Mutating a minibinder against nucleoside 2-deoxyribosyltransferase

The surface this binder covers consists of an exposed beta strand and the helices that flank it. It belongs to nucleoside 2-deoxyribosyltransferase from Atopobiaceae, and the binder is a 72-residue miniprotein. All structures and binding effects here are computed, and none is measured.

Target sequence: MSETKPEDVFRGEQCFISGPVTGVENRNKPAFDAVKKWLLYEGAEVAYNPTEDINPDISWEEAMRTCIRVLAEYPFSVLVCLPGSLESSGSTLEQSIAEALDMKIVYLDQSAVDKLKAEVGV

Starting binder: QRFQIEDLVKAFAKLSKGDNPELLEEILESFKKSYFYNLDGDDTISKETFIKFLKFKFKNDPEIQEALKKFQ

Backbone model:
């Protein structure tokens, strides 16, 4: 199918980072943060990390409304899915929206994210 | 273990009443615009991830969901 290398996939693209938050240690923020930094290093024009914008004290519904609003209002071209996204109710909703908007969807495996976290973590 | 997506789709289609070319094409189409980033390349996928992907993409298709139980 595709022969595009990962760095070519993200260059100049507007990326929305999607993944499980509820029930994950530290709301999965280290993974979101590492992937944002990596996407920008790879040349993404925008890398939206919802854990930066969403107060952890709001309800799931309020957080989901914010993510849906942002995903619809800005012309994102790529949805970047963290490990566990295919089993996450929030992420699978975002994946369905991305599909309807004809976005590319990239699924990161756990070993890739673990390496990125190690490379940016201090 | 990782596999080429087409190889997994062919294997799954055989288990799912094997001579349904419309099913094969529908499944292959569901992988368009999806990239599976890994350390080895973007055309390979684990069997586990393949199953999870089809569970999501075809969540409203009870025949595919039943076939996925056999494929595991």
């Amino acid at each position: 199918m595709s022969e595009t290398k990962p760095e070519d996939v993200f260059r100049g693209e507007q990326c929305f980072i999607s993944g499980p938050v509820t029930g994950v240690e530290n709301r999965n923020k280290p993974a979101f943060d590492a992937v944002k930094k990596w996407l920008l290093y790879e040349g993404a024009e925008v890398a939206y990390n919802p854990t930066e914008d969403i107060n952890p004290d709001i309800s799931w519904e309020e957080a989901m409304r914010t993510c849906i609003r942002v995903l619809a209002e800005y012309p994102f071209s790529v949805l970047v899915c963290l490990p566990g996204s295919l089993e996450s109710s929030g992420s699978t909703l975002e994946q369905s929206i991305a599909e309807a908007l004809d976005m590319k969807i990239v699924y990161l495996d756990q070993s890739a994210v673990d390496k990125l976290k190690a490379e940016v973590g201090v | 273990q990782r596999f080429q997506i087409e190889d997994l789709v062919k294997a799954f289609a055989k288990l799912s009443k094997g001579d349904n070319p419309e099913l094969l094409e529908e499944i292959l189409e569901s992988f368009k615009k999806s990239y599976f980033y890994n350390l080895d390349g973007d055309d390979t996928i684990s069997k586990e991830t393949f199953i999870k992907f089809l569970k999501f993409k075809f969540k409203n298709d009870p025949e595919i969901q039943e076939a996925l139980k056999k494929f595991q």

At the start, binder Lys33, Tyr35 and Tyr37 form backbone hydrogen bonds along the target from Ile105 to Asp109, pairing strand with strand. The binder's third helix lays Lys52, Phe53, Phe56 and Lys57 against the neighboring target helices. Each design is compared with the incumbent, the best so far, and its mutations carry forward only if it scores above it.

The first design, Tyr35Asp + Asp43Met, scores far below the starting binder. Asp35 keeps its strand pairing and gains a salt bridge to target Lys104, but binder Lys33 loses its bonds to target Asp102 and Ile105. Met43, in a loop, makes no lasting contact. Losing the aromatic ring is the likelier cause, though the mutations are not tested separately.

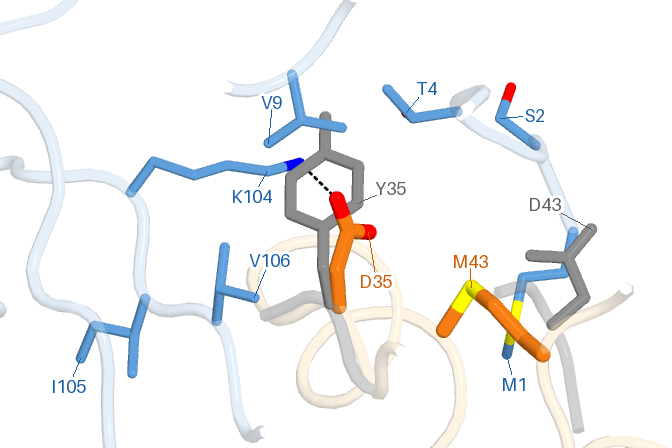
Tyr35Asp + Asp43Met, with old side chains in gray, new ones in orange, and target residues including Ser2, Lys104 and Val106 in blue. Throughout, dashed lines are the polar contacts of just the one model drawn; some don't hold up in repeat predictions, and the text doesn't count them.

Asp42Asn leaves predicted binding essentially unchanged. This loop aspartate only grazes target Thr4, and asparagine finds no steady partner, so the charge seems to matter little.

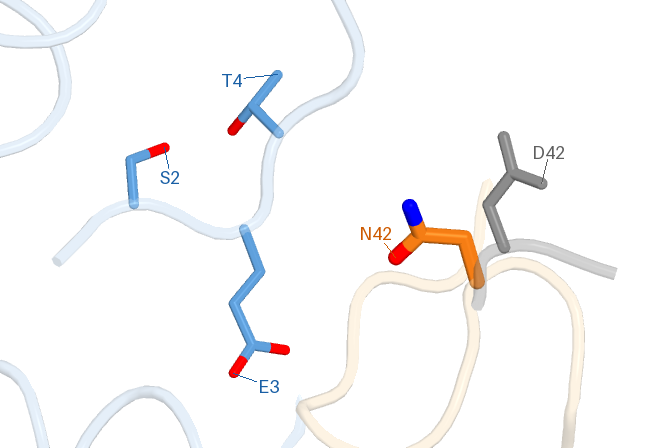
Asp42Asn near target Ser2, Glu3 and Thr4.

With Ser34Asn + Leu39Ala, predicted binding is improved, and this design becomes the incumbent. On the strand, Asn34 rests against target Tyr107, which serine hardly reached. In the following loop, Ala39 trades leucine's contact with target Lys115 for packing and a backbone hydrogen bond at Ser111. A smaller side chain may let the loop settle closer, but either mutation could be responsible.

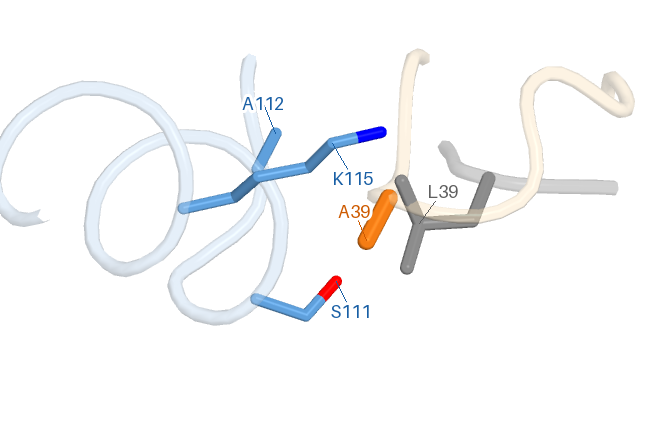
Leu39Ala beside target Ser111, Ala112 and Lys115.

Phe53Glu sharply reduces predicted binding. The phenylalanine reaches from the third helix to target Tyr107, and with glutamate the binder cannot be placed reliably. A charge probably fits poorly where a nonpolar ring was tucked in.

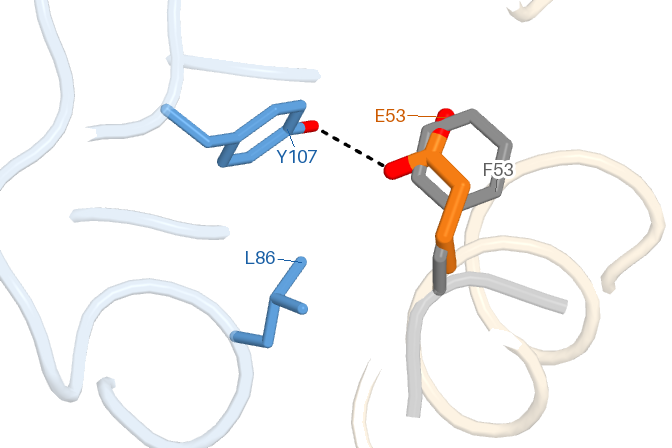
Phe53Glu with target Leu86 and Tyr107.

Tyr37Ile scores above the incumbent and replaces it. Tyrosine lay against target Pro6, Trp38, Leu108 and Ala112, while isoleucine meets Phe10, Val106 and Leu108 with the same backbone bonds. Its branched, strand-favoring side chain plausibly suits this hydrophobic patch. The gain comes despite the loss of a salt bridge from binder Arg2 to target Asp109.

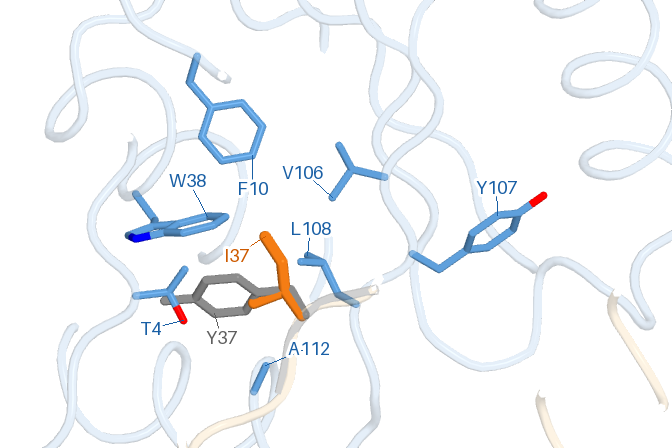
Tyr37Ile among target Phe10, Trp38, Val106 and Leu108.

Tyr35Ile makes little difference to predicted binding, so tyrosine stays. Isoleucine preserves the strand pairing and the contacts with target Lys104 and Val106, and adds Val9, while binder Lys33 lets go of target Asp102. Either these changes offset each other or they carry little weight.

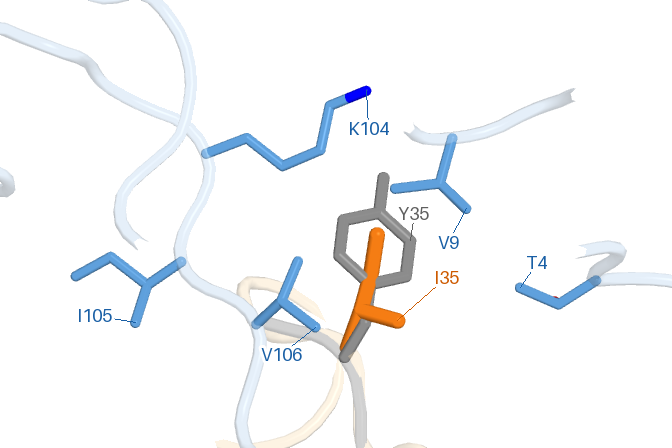
Tyr35Ile beside target Val9, Lys104 and Val106.

Tyr35Asn + Ile37Gln scores far below the incumbent. Both residues keep their backbone bonds, but position 35 loses target Lys104 and position 37 loses Phe10. Binder Lys33 also parts from target Asp102 and Ile105. Strand pairing alone appears insufficient when polar amides replace the side chains covering a largely nonpolar surface.

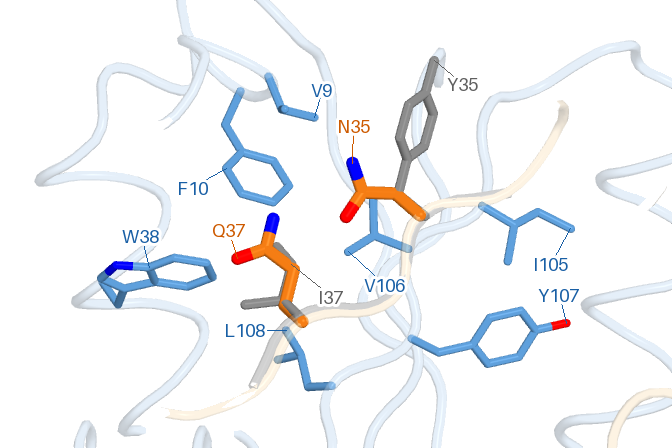
Tyr35Asn + Ile37Gln with target Val9, Phe10, Val106 and Leu108.

Leu23Ile + Tyr35Ile scores about level with the incumbent and is not kept. Position 23, in the second helix, has no stable target contact either way. Ile35 again picks up target Val9 as binder Lys33 releases Asp102, supporting the idea that an aliphatic side chain can stand in for this ring.

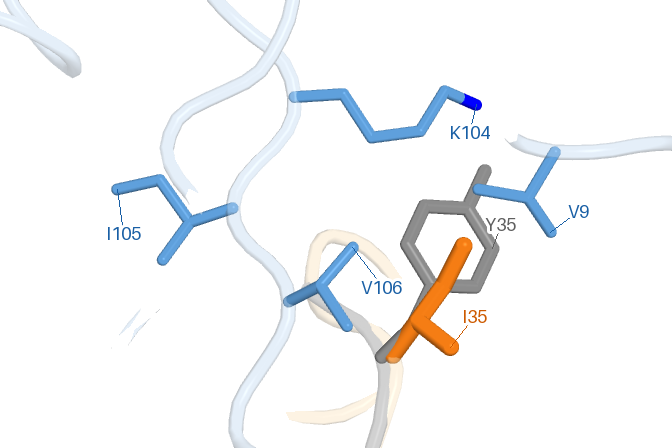
Tyr35Ile with target Val9, Lys104, Ile105 and Val106.

For Lys33Glu + Phe56Tyr, predicted binding is greatly reduced. Glu33 loses all the lysine's contacts, including the salt bridge to target Asp102 and the backbone bond to Ile105. Tyr56 retains the ring's packing and adds hydrogen bonds to target Thr92 and Ser96. Repulsion between Glu33 and the target's aspartate is a reasonable suspect, although burying the new hydroxyl could also be costly.

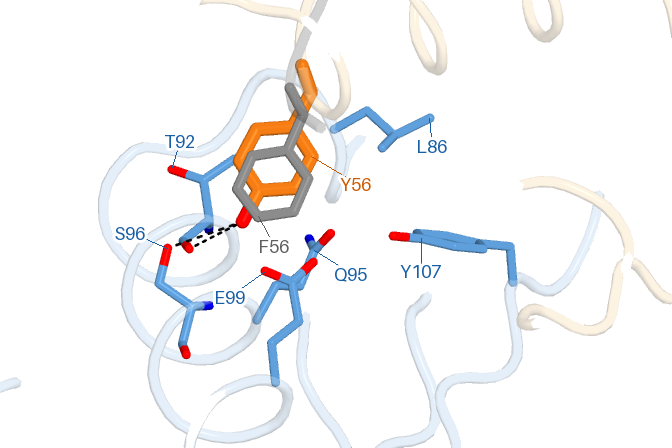
Phe56Tyr among target Leu86, Thr92, Gln95 and Ser96.

Lys14Glu leaves predicted binding about where it was. Neither residue engages the target from this spot on the first helix, which probably explains why reversing the charge is tolerated.

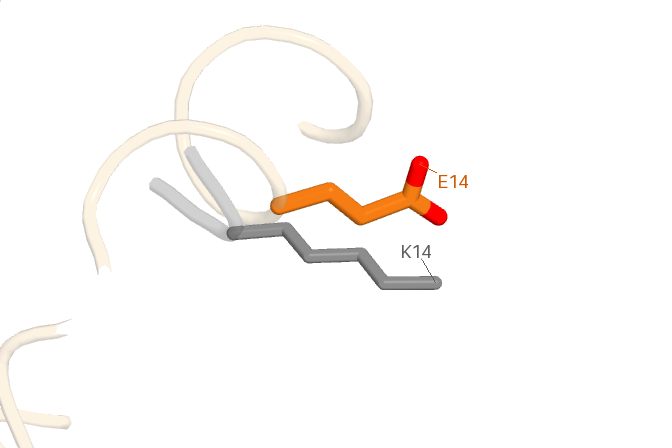
Lys14Glu, with no target residue near enough to draw.

Leu28Lys + Lys59Arg improves predicted binding, and both mutations carry forward. Lys59, in the loop after the third helix, only brushed target Ser96. Arginine, whose broad charged tip can serve several partners, hydrogen bonds to that serine and forms a salt bridge with target Glu99. This is the more visible explanation, but position 28, off the interface in the second helix, might contribute indirectly.

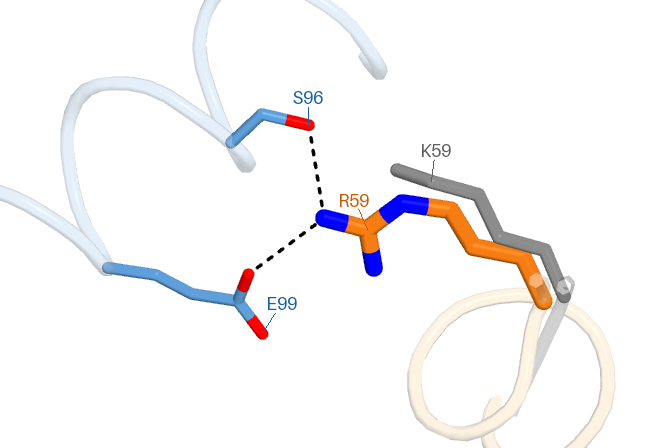
Lys59Arg with target Ser96 and Glu99.

Phe36Asp + Phe56Gln scores far below the new incumbent. Phe36 had leaned from the strand onto target Tyr107, and Phe56 had covered target Leu86, Thr92 and Gln95. With both rings replaced by polar groups, no dependable binding arrangement emerges, presumably because too much hydrophobic packing is gone.

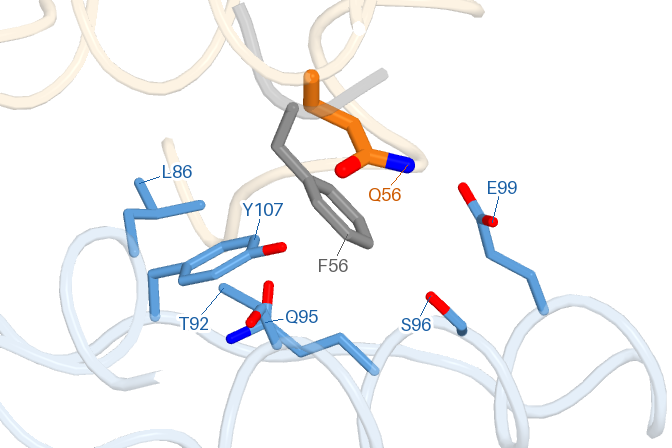
Phe56Gln, overlaid on the earlier design's pose, with target Leu86, Thr92 and Gln95.

Phe36Glu on its own also greatly reduces predicted binding, and the binder's placement is again uncertain. This isolates position 36 and, together with Phe53Glu, suggests that target Tyr107 needs nonpolar neighbors from both the binder's strand and its helix.

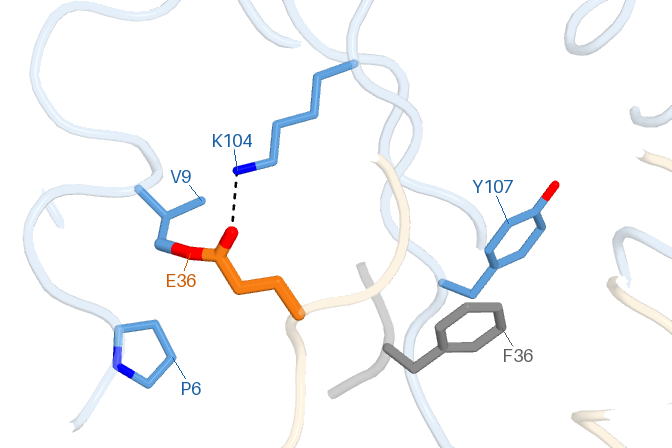
Phe36Glu with target residues including Lys104 and Tyr107.

Tyr35Pro scores below the incumbent. Proline has no amide hydrogen to donate, and the backbone bond from this position to target Ile105 disappears, along with the contacts at Val9 and Lys104. Binder Lys33 also loses target Asp102. The bond to target Tyr107 survives, so the pairing seems to fray at one end.

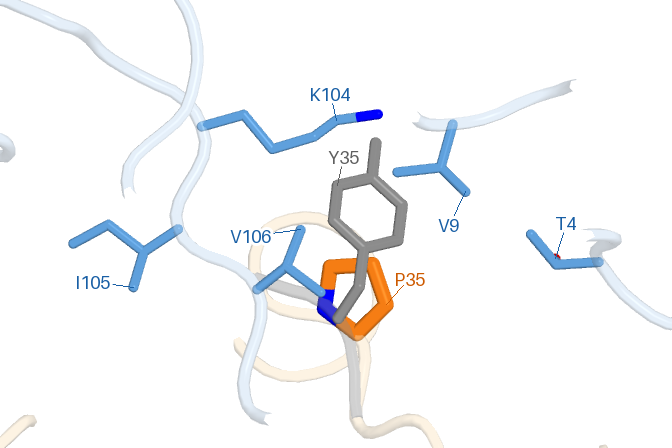
Tyr35Pro beside target Val9, Lys104, Ile105 and Val106.

With Lys52His + Arg59Thr, predicted binding is reduced. His52 still sits against target Leu86 and Glu87, but a hydrogen bond replaces the salt bridge to Glu87. The short Thr59 reaches neither Ser96 nor Glu99 on the target. Both mutations remove a charge pairing, and they may share the cost.

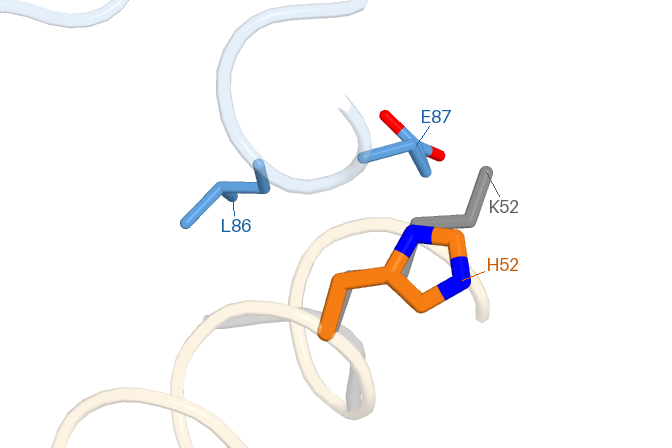
Lys52His with target Leu86 and Glu87.

Lys52His + Phe56Leu brings a large reduction in predicted binding. His52 again gives up the salt bridge, Leu56 keeps target Thr92 and Gln95 but misses Leu86, and binder Arg59 loses its bridge to target Glu99. The drop exceeds that of the previous histidine design, hinting that leucine cannot fill the space a phenyl ring occupies.

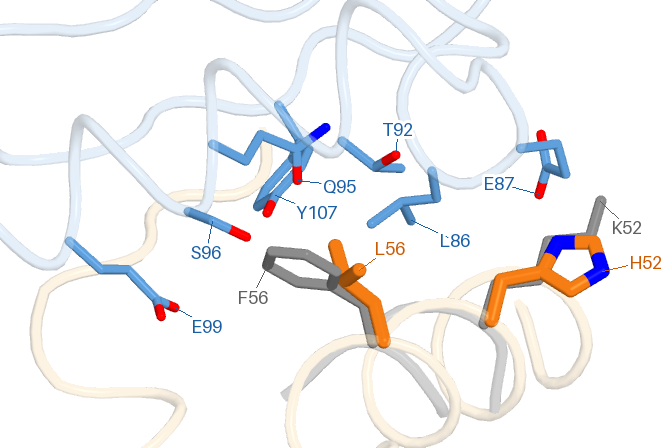
Lys52His + Phe56Leu with target Leu86, Glu87, Thr92 and Gln95.

Lys52Tyr + Arg59His scores far below the incumbent. Tyr52 keeps the packing and hydrogen bonds to target Glu87 in place of the salt bridge, while His59 loses target Ser96 and Glu99. Positive charge again seems valuable here, though the contacts do not explain why this pair fares worse than Lys52His + Arg59Thr.

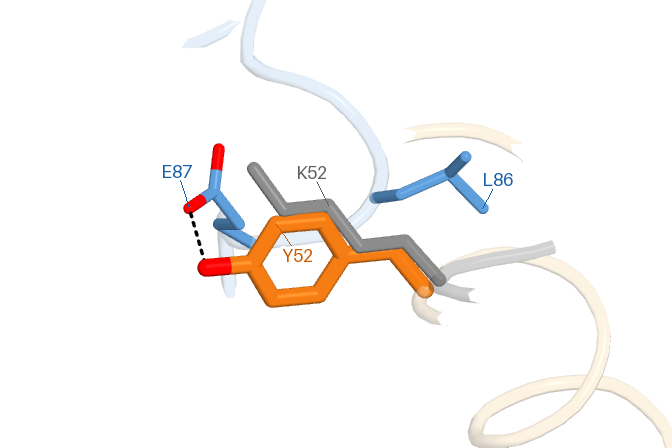
Lys52Tyr with target Leu86 and Glu87.

Ile37Tyr, a return to the original residue, leaves predicted binding roughly unchanged, so isoleucine stays. Tyrosine keeps the backbone bonds and target Pro6 and Leu108, exchanging Phe10 and Val106 for Trp38. Isoleucine's earlier advantage does not show in this background, and the contacts offer no clear reason.

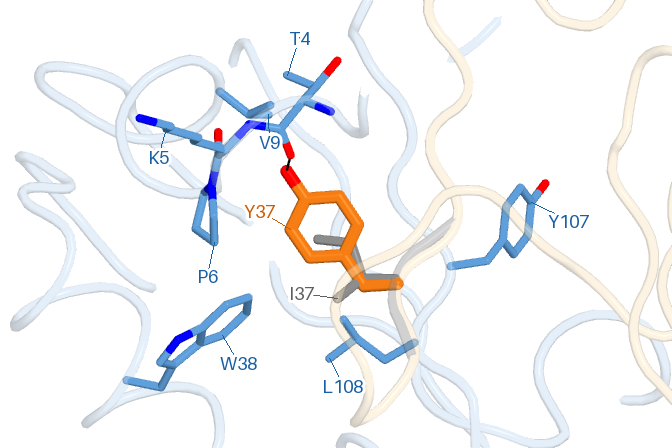
Ile37Tyr among target Pro6, Trp38 and Leu108.

The best design overall is Leu28Lys + Ser34Asn + Tyr37Ile + Leu39Ala + Lys59Arg. It scores far above the starting binder, and its interface is predicted with confidence.

Final binder: QRFQIEDLVKAFAKLSKGDNPELLEEIKESFKKNYFINADGDDTISKETFIKFLKFKFRNDPEIQEALKKFQ

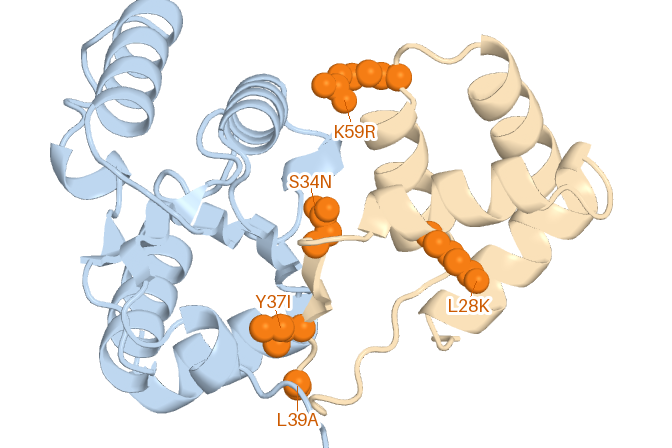
The final complex, with the target in pale blue, the binder in pale orange and the side chains that differ from the start as orange spheres.

For this target, the predictions favor a binder that pairs its backbone along Ile105 to Asp109 and covers the adjoining surface with hydrophobic side chains. Tyrosine or isoleucine serves at binder positions 35 and 37, whereas proline at 35, and designs with aspartate or amides at these sites, fare poorly. Phenylalanines at 36 and 53 should stay against target Tyr107, where acidic replacements are strongly disfavored. Phenylalanine is also the safest choice at 56, although its alternatives appear only alongside other mutations.

Around that core, the predictions favor long, positively charged side chains facing the target's acids: binder Lys52 at Glu87, Arg59 at Glu99 and Lys33 near Asp102. For Lys33, the backbone bond to target Ile105 may matter more than the salt bridge, which can be lost without a net penalty. Asn34 and a small Ala39 are favored as a pair. Above all, avoid trading nonpolar packing or an existing charge pair for a new polar contact, since an extra hydrogen bond or salt bridge can accompany a large fall in predicted binding.